Designing a minibinder against ThiS

Our target was ThiS from Alteromonadales, a small sulfur carrier protein of thiamine biosynthesis. The site combined a hydrophobic patch on its strands with neighboring loops that offered backbone groups for hydrogen bonding.

The target sequence: MQITVNDKVTEVAEGLSLKQLLELLSVDENGLALAVNQRVINRTLWPQHALHADDQVTLFTVVAGG

The starting minibinder, 94 residues long: SDEEVLRIARSFIAKFKKAAKKFEALANDKNYSKEELNRIEKEFLELGRELFEFVPKVEEELEEMDDELSELIFEALSLPTQLQKDMDRFIENN

Folding the sequences together gives this model.
Amino acid sequence: MQITVNDKVTEVAEGLSLKQLLELLSVDENGLALAVNQRVINRTLWPQHALHADDQVTLFTVVAGG
Amino acid sequence: SDEEVLRIARSFIAKFKKAAKKFEALANDKNYSKEELNRIEKEFLELGRELFEFVPKVEEELEEMDDELSELIFEALSLPTQLQKDMDRFIENN
Repeated sequence: MQITVNDKVTEVAEGLSLKQLLELLSVDENGLALAVNQRVINRTLWPQHALHADDQVTLFTVVAGG
Repeated sequence: SDEEVLRIARSFIAKFKKAAKKFEALANDKNYSKEELNRIEKEFLELGRELFEFVPKVEEELEEMDDELSELIFEALSLPTQLQKDMDRFIENN
């Protein structure tokens, strides 16, 4: 299925969880905030939150400067 | 409480918008100070750090965010990204 991560179309397995997505992308969960379809998803829900086709995932990280 | 969390989220949004207005005024000045640009960037990075300390505390306190809070936190998280892009574009062009 296709989803969007920070405006980039990404092909993933159906029913992939947010936690599995972060592992796939090798994203550090520390200092990360995550939204699906413009709604912030609590990090405690990431292991159980299944993605659906055309979901728009936005990742927010702390800007560490230069 | 939910009301206190909403108040704090709105405060972050207001502070980021204030930093954005400081940058806008600087960007319209042909003789802008690089020292002032650095102060604005430092201010916005500190606000970002405080926001990323706040969000996990909300996540620990609330099992799920309601629609209003979720929208405010999304906006608060989105503003620093846009400001950084605008500042980077300005530096590249000047």

All structures and binding outcomes here were predicted computationally, not measured.

At the start, the binder's Phe52, on helix 2, and Phe74 and Leu77, on helix 3, gathered around the target's Phe60. The binder's connecting loop and adjacent helix ends ran along the target from Arg39 to Arg43. Each step mutated the current lead, meaning the best design so far, and was compared with it.

1. We began with S70D, in helix 3. Predicted affinity for the target worsened. The binder's Ser70 had hydrogen-bonded to the backbone of the target's Val40, and with aspartate the complex could not be modelled reliably. A carboxylate cannot donate a hydrogen bond and is costly to bury, which may have made it a poor partner for that backbone.

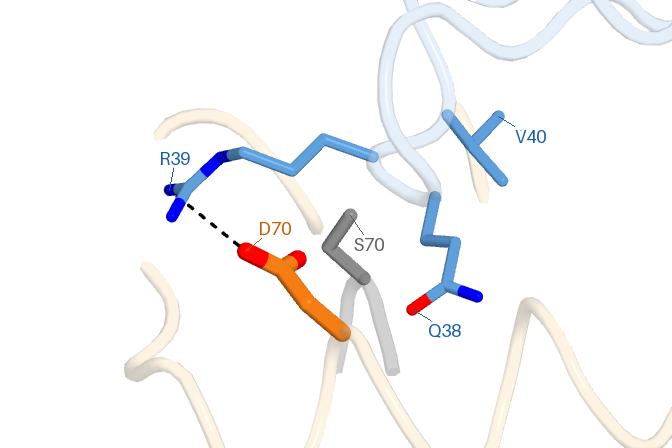
S70D beside the target's Gln38, Arg39 and Val40, with the old side chain in gray, the new in orange and target residues in blue. Each close-up shows one of several predicted models, with close polar atoms joined by dashes; the text counts only contacts that most of the models share.

2. The computed effect of F52L/M65V/L77F on binding was negative. The binder's Phe52 and Leu77 had flanked the target's Phe60, while Met65, in the binder's loop, had rested on the target's Val40. No dependable arrangement emerged for the variant, so no single mutation could be blamed.

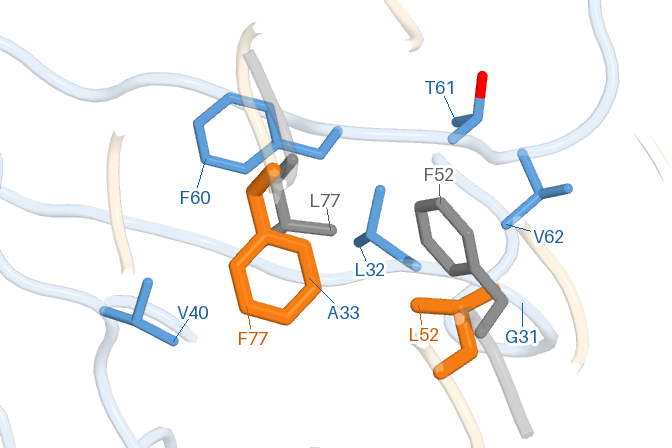
F52L and L77F near the target's Ala33, Val40, Phe60 and Val62.

3. So, S70N versus the current lead: the variant was predicted to bind tighter. Asparagine kept the hydrogen bond to the target's Val40 backbone, added one to its Gln38 backbone and lay against its Arg39. An amide can both donate and accept, which plausibly explained the contrast with the similarly sized aspartate. Some nearby contacts lapsed, including the bond from the binder's Leu62 to the target's Asn42, but S70N was carried forward.

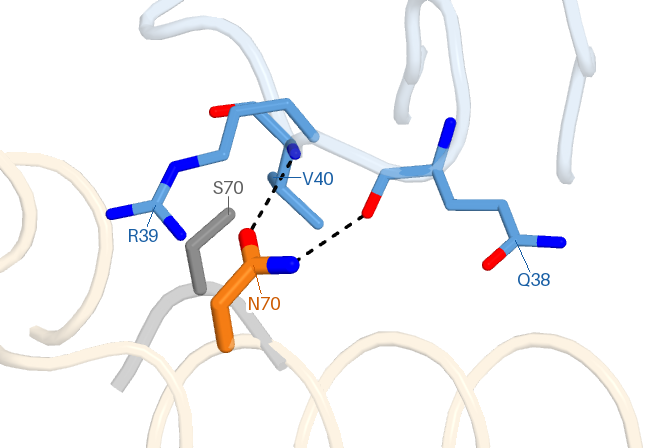
S70N beside the target's Gln38, Arg39 and Val40.

4. In the modelled complex, R49W, in helix 2, was roughly affinity-neutral. Arginine had only grazed the target's Val62, whereas tryptophan settled against it. The added contact brought no evident benefit, and the mutation was not kept.

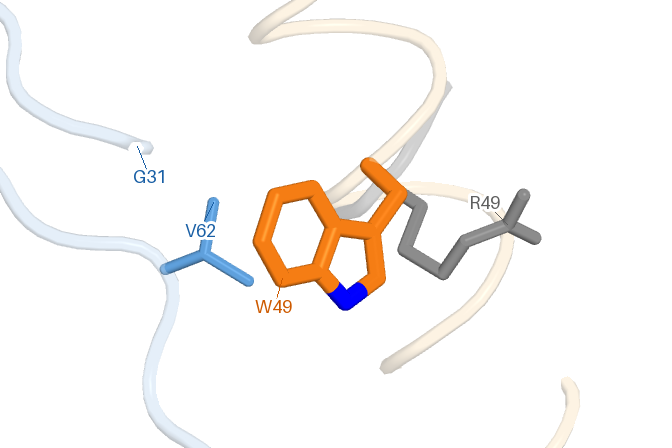
R49W near the target's Gly31 and Val62.

5. Predicted affinity following L77M turned out lower. Like leucine, methionine touched the target's Ala33 and Phe60, and it also reached Val40. The contacts alone did not explain the loss, though compact, branched leucine may have fitted better than a longer, flexible chain.

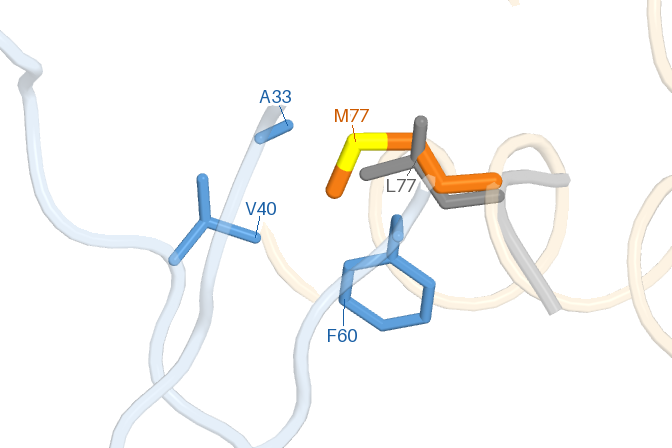
L77M among the target's Ala33, Val40 and Phe60.

6. Next, D67E, early in helix 3, was expected to leave the complex about as stable as before. Aspartate had formed a salt bridge with the target's Arg39, while the longer glutamate hardly met that residue. Either the bridge mattered little or new packing elsewhere compensated. The binder kept Asp67.

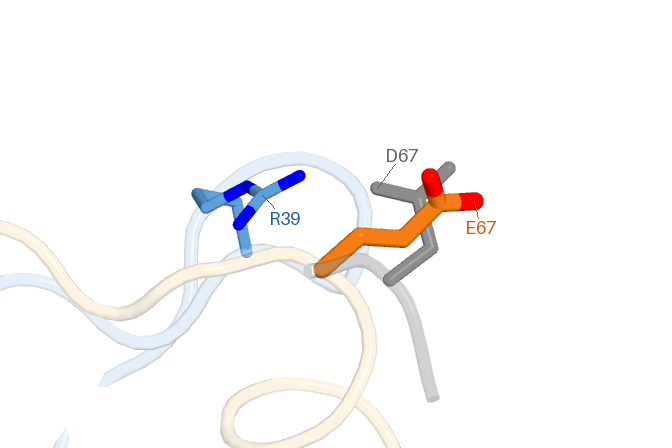
D67E beside the target's Arg39.

7. Then came D88S, far along helix 3. Predicted affinity was essentially maintained. Neither aspartate nor serine made lasting contact with the target, consistent with a position outside the interface, and the current lead stood.

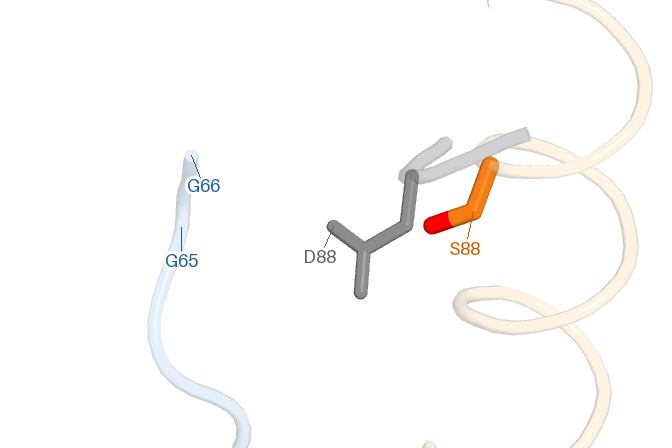
D88S with the target's Gly65 and Gly66.

8. The effect of F52Y/F74V/L77Y on predicted binding was negative. The binder shifted, and its Tyr52 met the target's Gly31, Val62 and Val63, giving up phenylalanine's contacts with Leu32, Ala33, Phe60 and Thr61. The binder's Val74 merely brushed the surface, while its Tyr77 extended to the target's Val40. Poorer coverage of the hydrophobic patch was a likely cause, but the mutations' shares could not be separated.

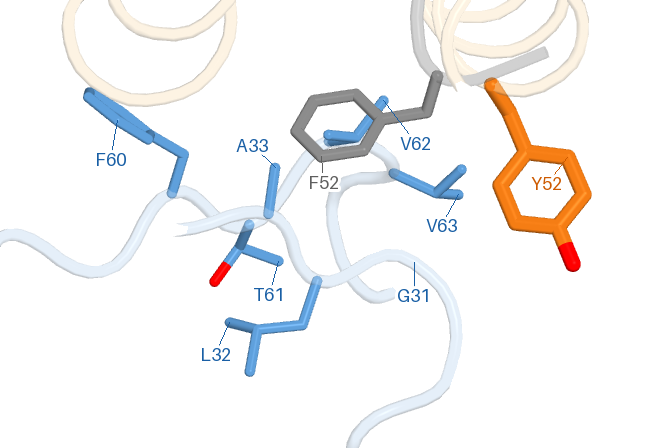
F52Y with the target's Gly31 to Ala33 and Phe60 to Val63.

9. So, R49N/E63L/P80M against the current lead: the variant was predicted to bind far tighter. In the binder's loop, Glu63 had scarcely reached the target's Leu45. Leucine there packed against it and made a backbone hydrogen bond to the target's Asn42. On helix 3, the binder's Met80 met the target's Val62, where proline had made no stable contact, while the binder's Asn49 stayed as marginal as the arginine. The binder's Leu62 and Met65 also regained their hold on the target's Asn42 and Val40, respectively. A better-seated loop and added hydrophobic contact may both have helped, but no mutation was tested alone. All three were carried forward.

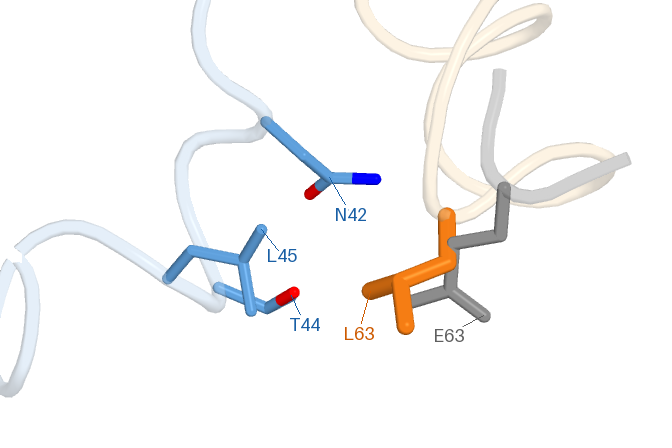
E63L near the target's Asn42, Thr44 and Leu45, with the old binder laid onto the new pose.

10. For the binder in complex with the target, F52M was a predicted affinity-enhancing change. Phenylalanine had spread across the target's Gly31 to Ala33 and Phe60 to Val62, whereas methionine touched only Leu32 and Ala33. That smaller footprint did not explain the gain, although a flexible side chain might have eased crowding. Met52 joined the current lead.

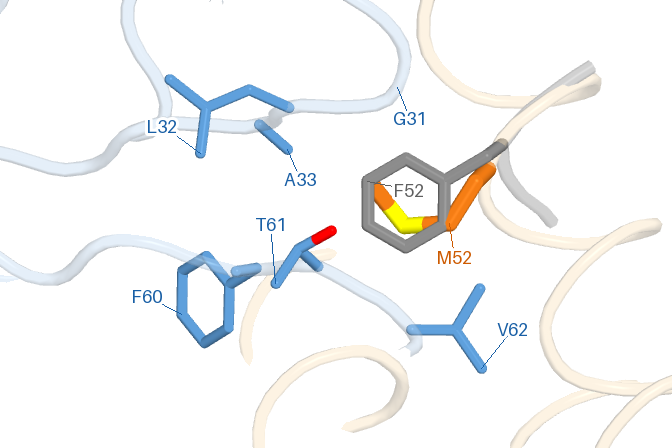
F52M with the target's Gly31 to Ala33 and Phe60 to Val62.

11. Computed affinity following E59M/D67Y/S78D turned out far lower. The binder's Met59, on helix 2, kept the backbone bond to the target's Asn42 and added packing with Val40 and Ile41. However, the binder's Tyr67 lost the salt bridge, its Asp78 put a charge near the target's Phe60, and its Leu62 and Leu63 lost their bonds to the target's Asn42. The loosened loop or the new charge may have been responsible.

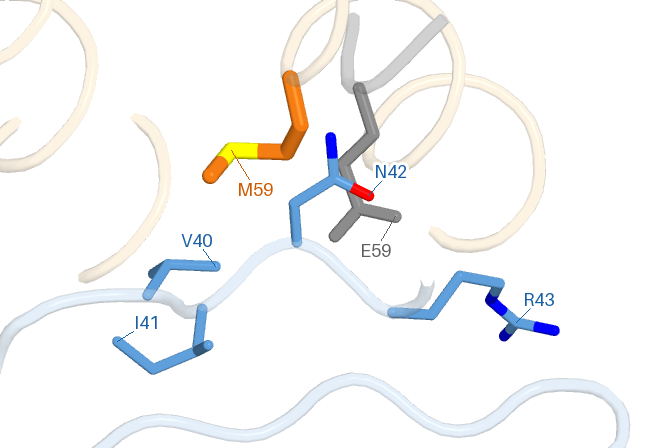
E59M beside the target's Val40, Ile41, Asn42 and Arg43.

12. Next, F44L/L45A/F74R was expected to weaken the complex. On helix 2, the binder's Phe44 and Leu45 had touched the target's Val62 and Ala64, respectively, and their smaller replacements held no steady contact. The binder's Arg74 kept the target's Gln38 and Val40 but lost Ala35 and Phe60. The cost probably came from thinner hydrophobic packing at either or both places.

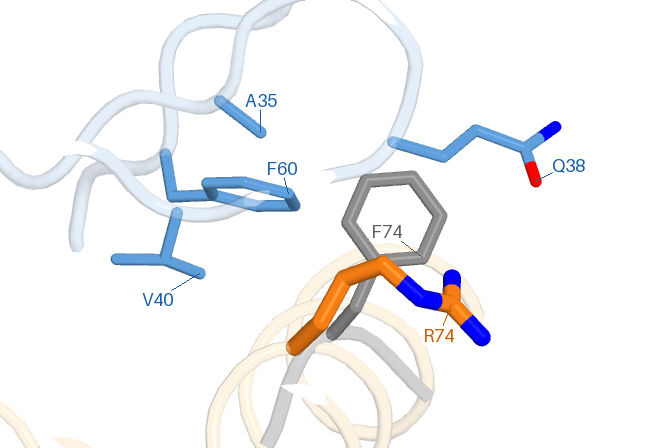
F74R among the target's Ala35, Gln38, Val40 and Phe60.

13. Then came L77Y on its own. Predicted affinity worsened greatly. Tyrosine retained leucine's contacts with the target's Ala33 and Phe60 and added Val40, yet the binder's Glu59, Leu62 and Leu63 all lost their backbone bonds to the target's Asn42. The bulky ring may have propped the binder away from that loop. As with methionine, a longer reach did not pay.

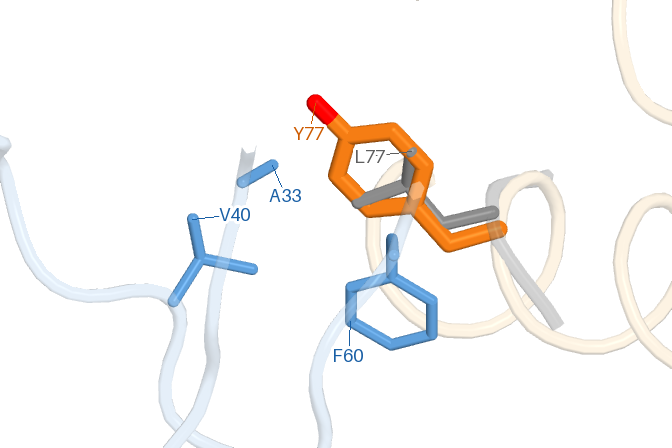
L77Y among the target's Ala33, Val40 and Phe60.

14. The modelled effect of M65L on binding was about neutral. In the binder's loop, both residues made a backbone hydrogen bond to the target's Arg39 and leaned on its Val40. Either hydrophobic side chain apparently served, and methionine stayed.

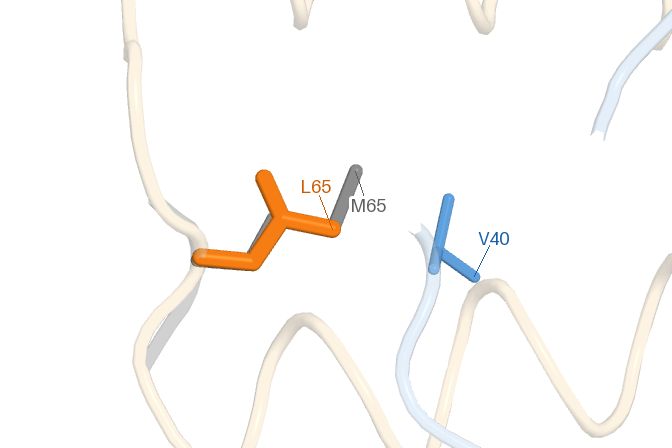
M65L beside the target's Val40.

15. So, F74S versus the current lead: the variant was predicted to bind far more weakly. Phenylalanine had covered the target's Ala35, Gln38, Val40 and Phe60. Serine offered only a hydrogen bond to the Gln38 backbone, while the binder's Asn70 lost its own bond there. A small polar group apparently could not replace the burial provided by the ring.

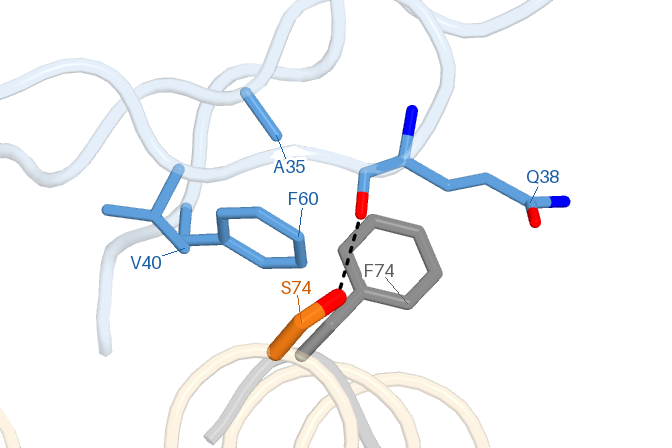
F74S among the target's Ala35, Gln38, Val40 and Phe60.

16. In the modelled complex, F74H was an affinity-reducing change. Histidine retained contact with the target's Gln38, Val40 and Phe60 but missed Ala35, and the binder's Met65 and Asn70 lost hydrogen bonds to the target's Arg39 and Gln38, respectively. A smaller, more polar ring seemed to do part of phenylalanine's job, consistent with a milder loss than serine's.

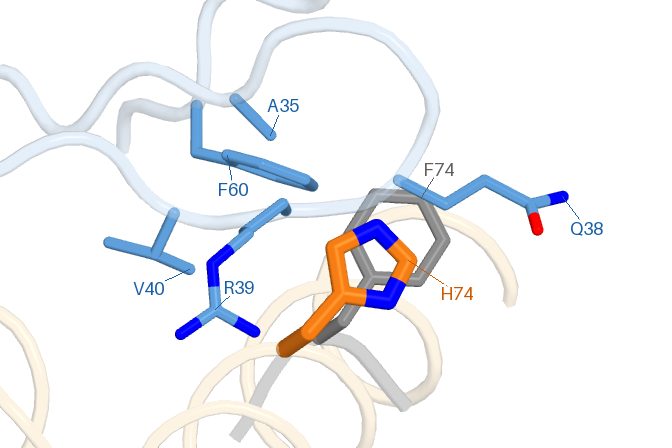
F74H with the target's Ala35, Gln38, Arg39, Val40 and Phe60.

17. Predicted affinity following L45R/M52D/L62R turned out lower. The binder's Arg45 gave up leucine's contact with the target's Ala64, and the binder's Asp52 left the target's Leu32 and Ala33 for Gly31 and Val62. The binder's Arg62 preserved the backbone bond to the target's Asn42. Placing charges against nonpolar surface was a plausible cause, though none of these mutations was isolated.

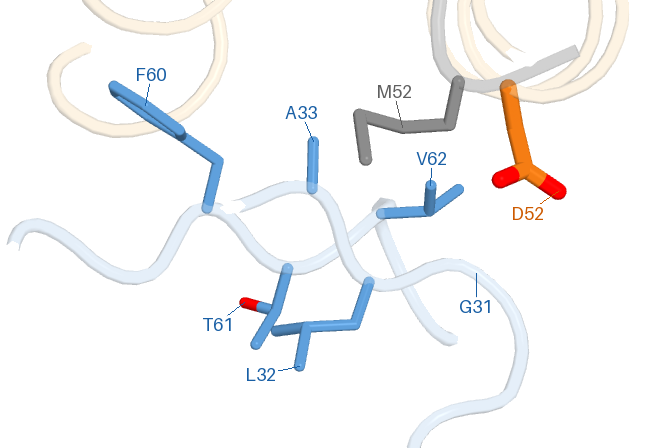
M52D with the target's Gly31 to Ala33 and Phe60 to Val62.

The best design overall came from step 10. It carried R49N/F52M/E63L/S70N/P80M and was predicted to bind far better than the start, with a confidently modelled interface.

Its sequence: SDEEVLRIARSFIAKFKKAAKKFEALANDKNYSKEELNRIEKEFLELGNELMEFVPKVEEELLEMDDELNELIFEALSLMTQLQKDMDRFIENN

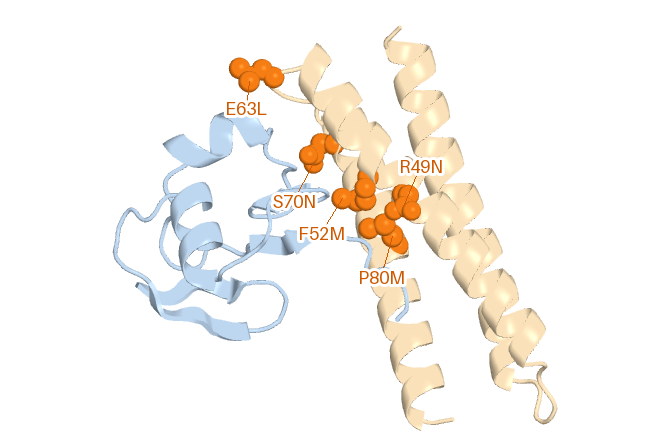
The final complex, with the target in pale blue, the binder in pale orange and side chains that differ from the start as orange spheres.

What, then, did this target want? Over its patch around Phe60, the predictions favored hydrophobic binder residues of particular shapes: phenylalanine at 74, compact leucine at 77 and methionine at 52. Along the target's Gln38 to Asn42, they favored backbone hydrogen bonding, through a neutral amide at binder position 70 and through the binder's Glu59, Leu62, Leu63 and Met65. Leucine also served at 65, while Leu63 and Met80 were supported only as part of a combined change. The binder's Phe44, Leu45 and Gln84 held the target's tail from Val62 to Ala64, although their individual worth was untested.

The predictions disfavored aspartate at binder position 70, smaller or polar residues at 74, and longer or bulkier ones at 77. They also went strongly against variants that gained packing while losing backbone bonds to the target's Asn42.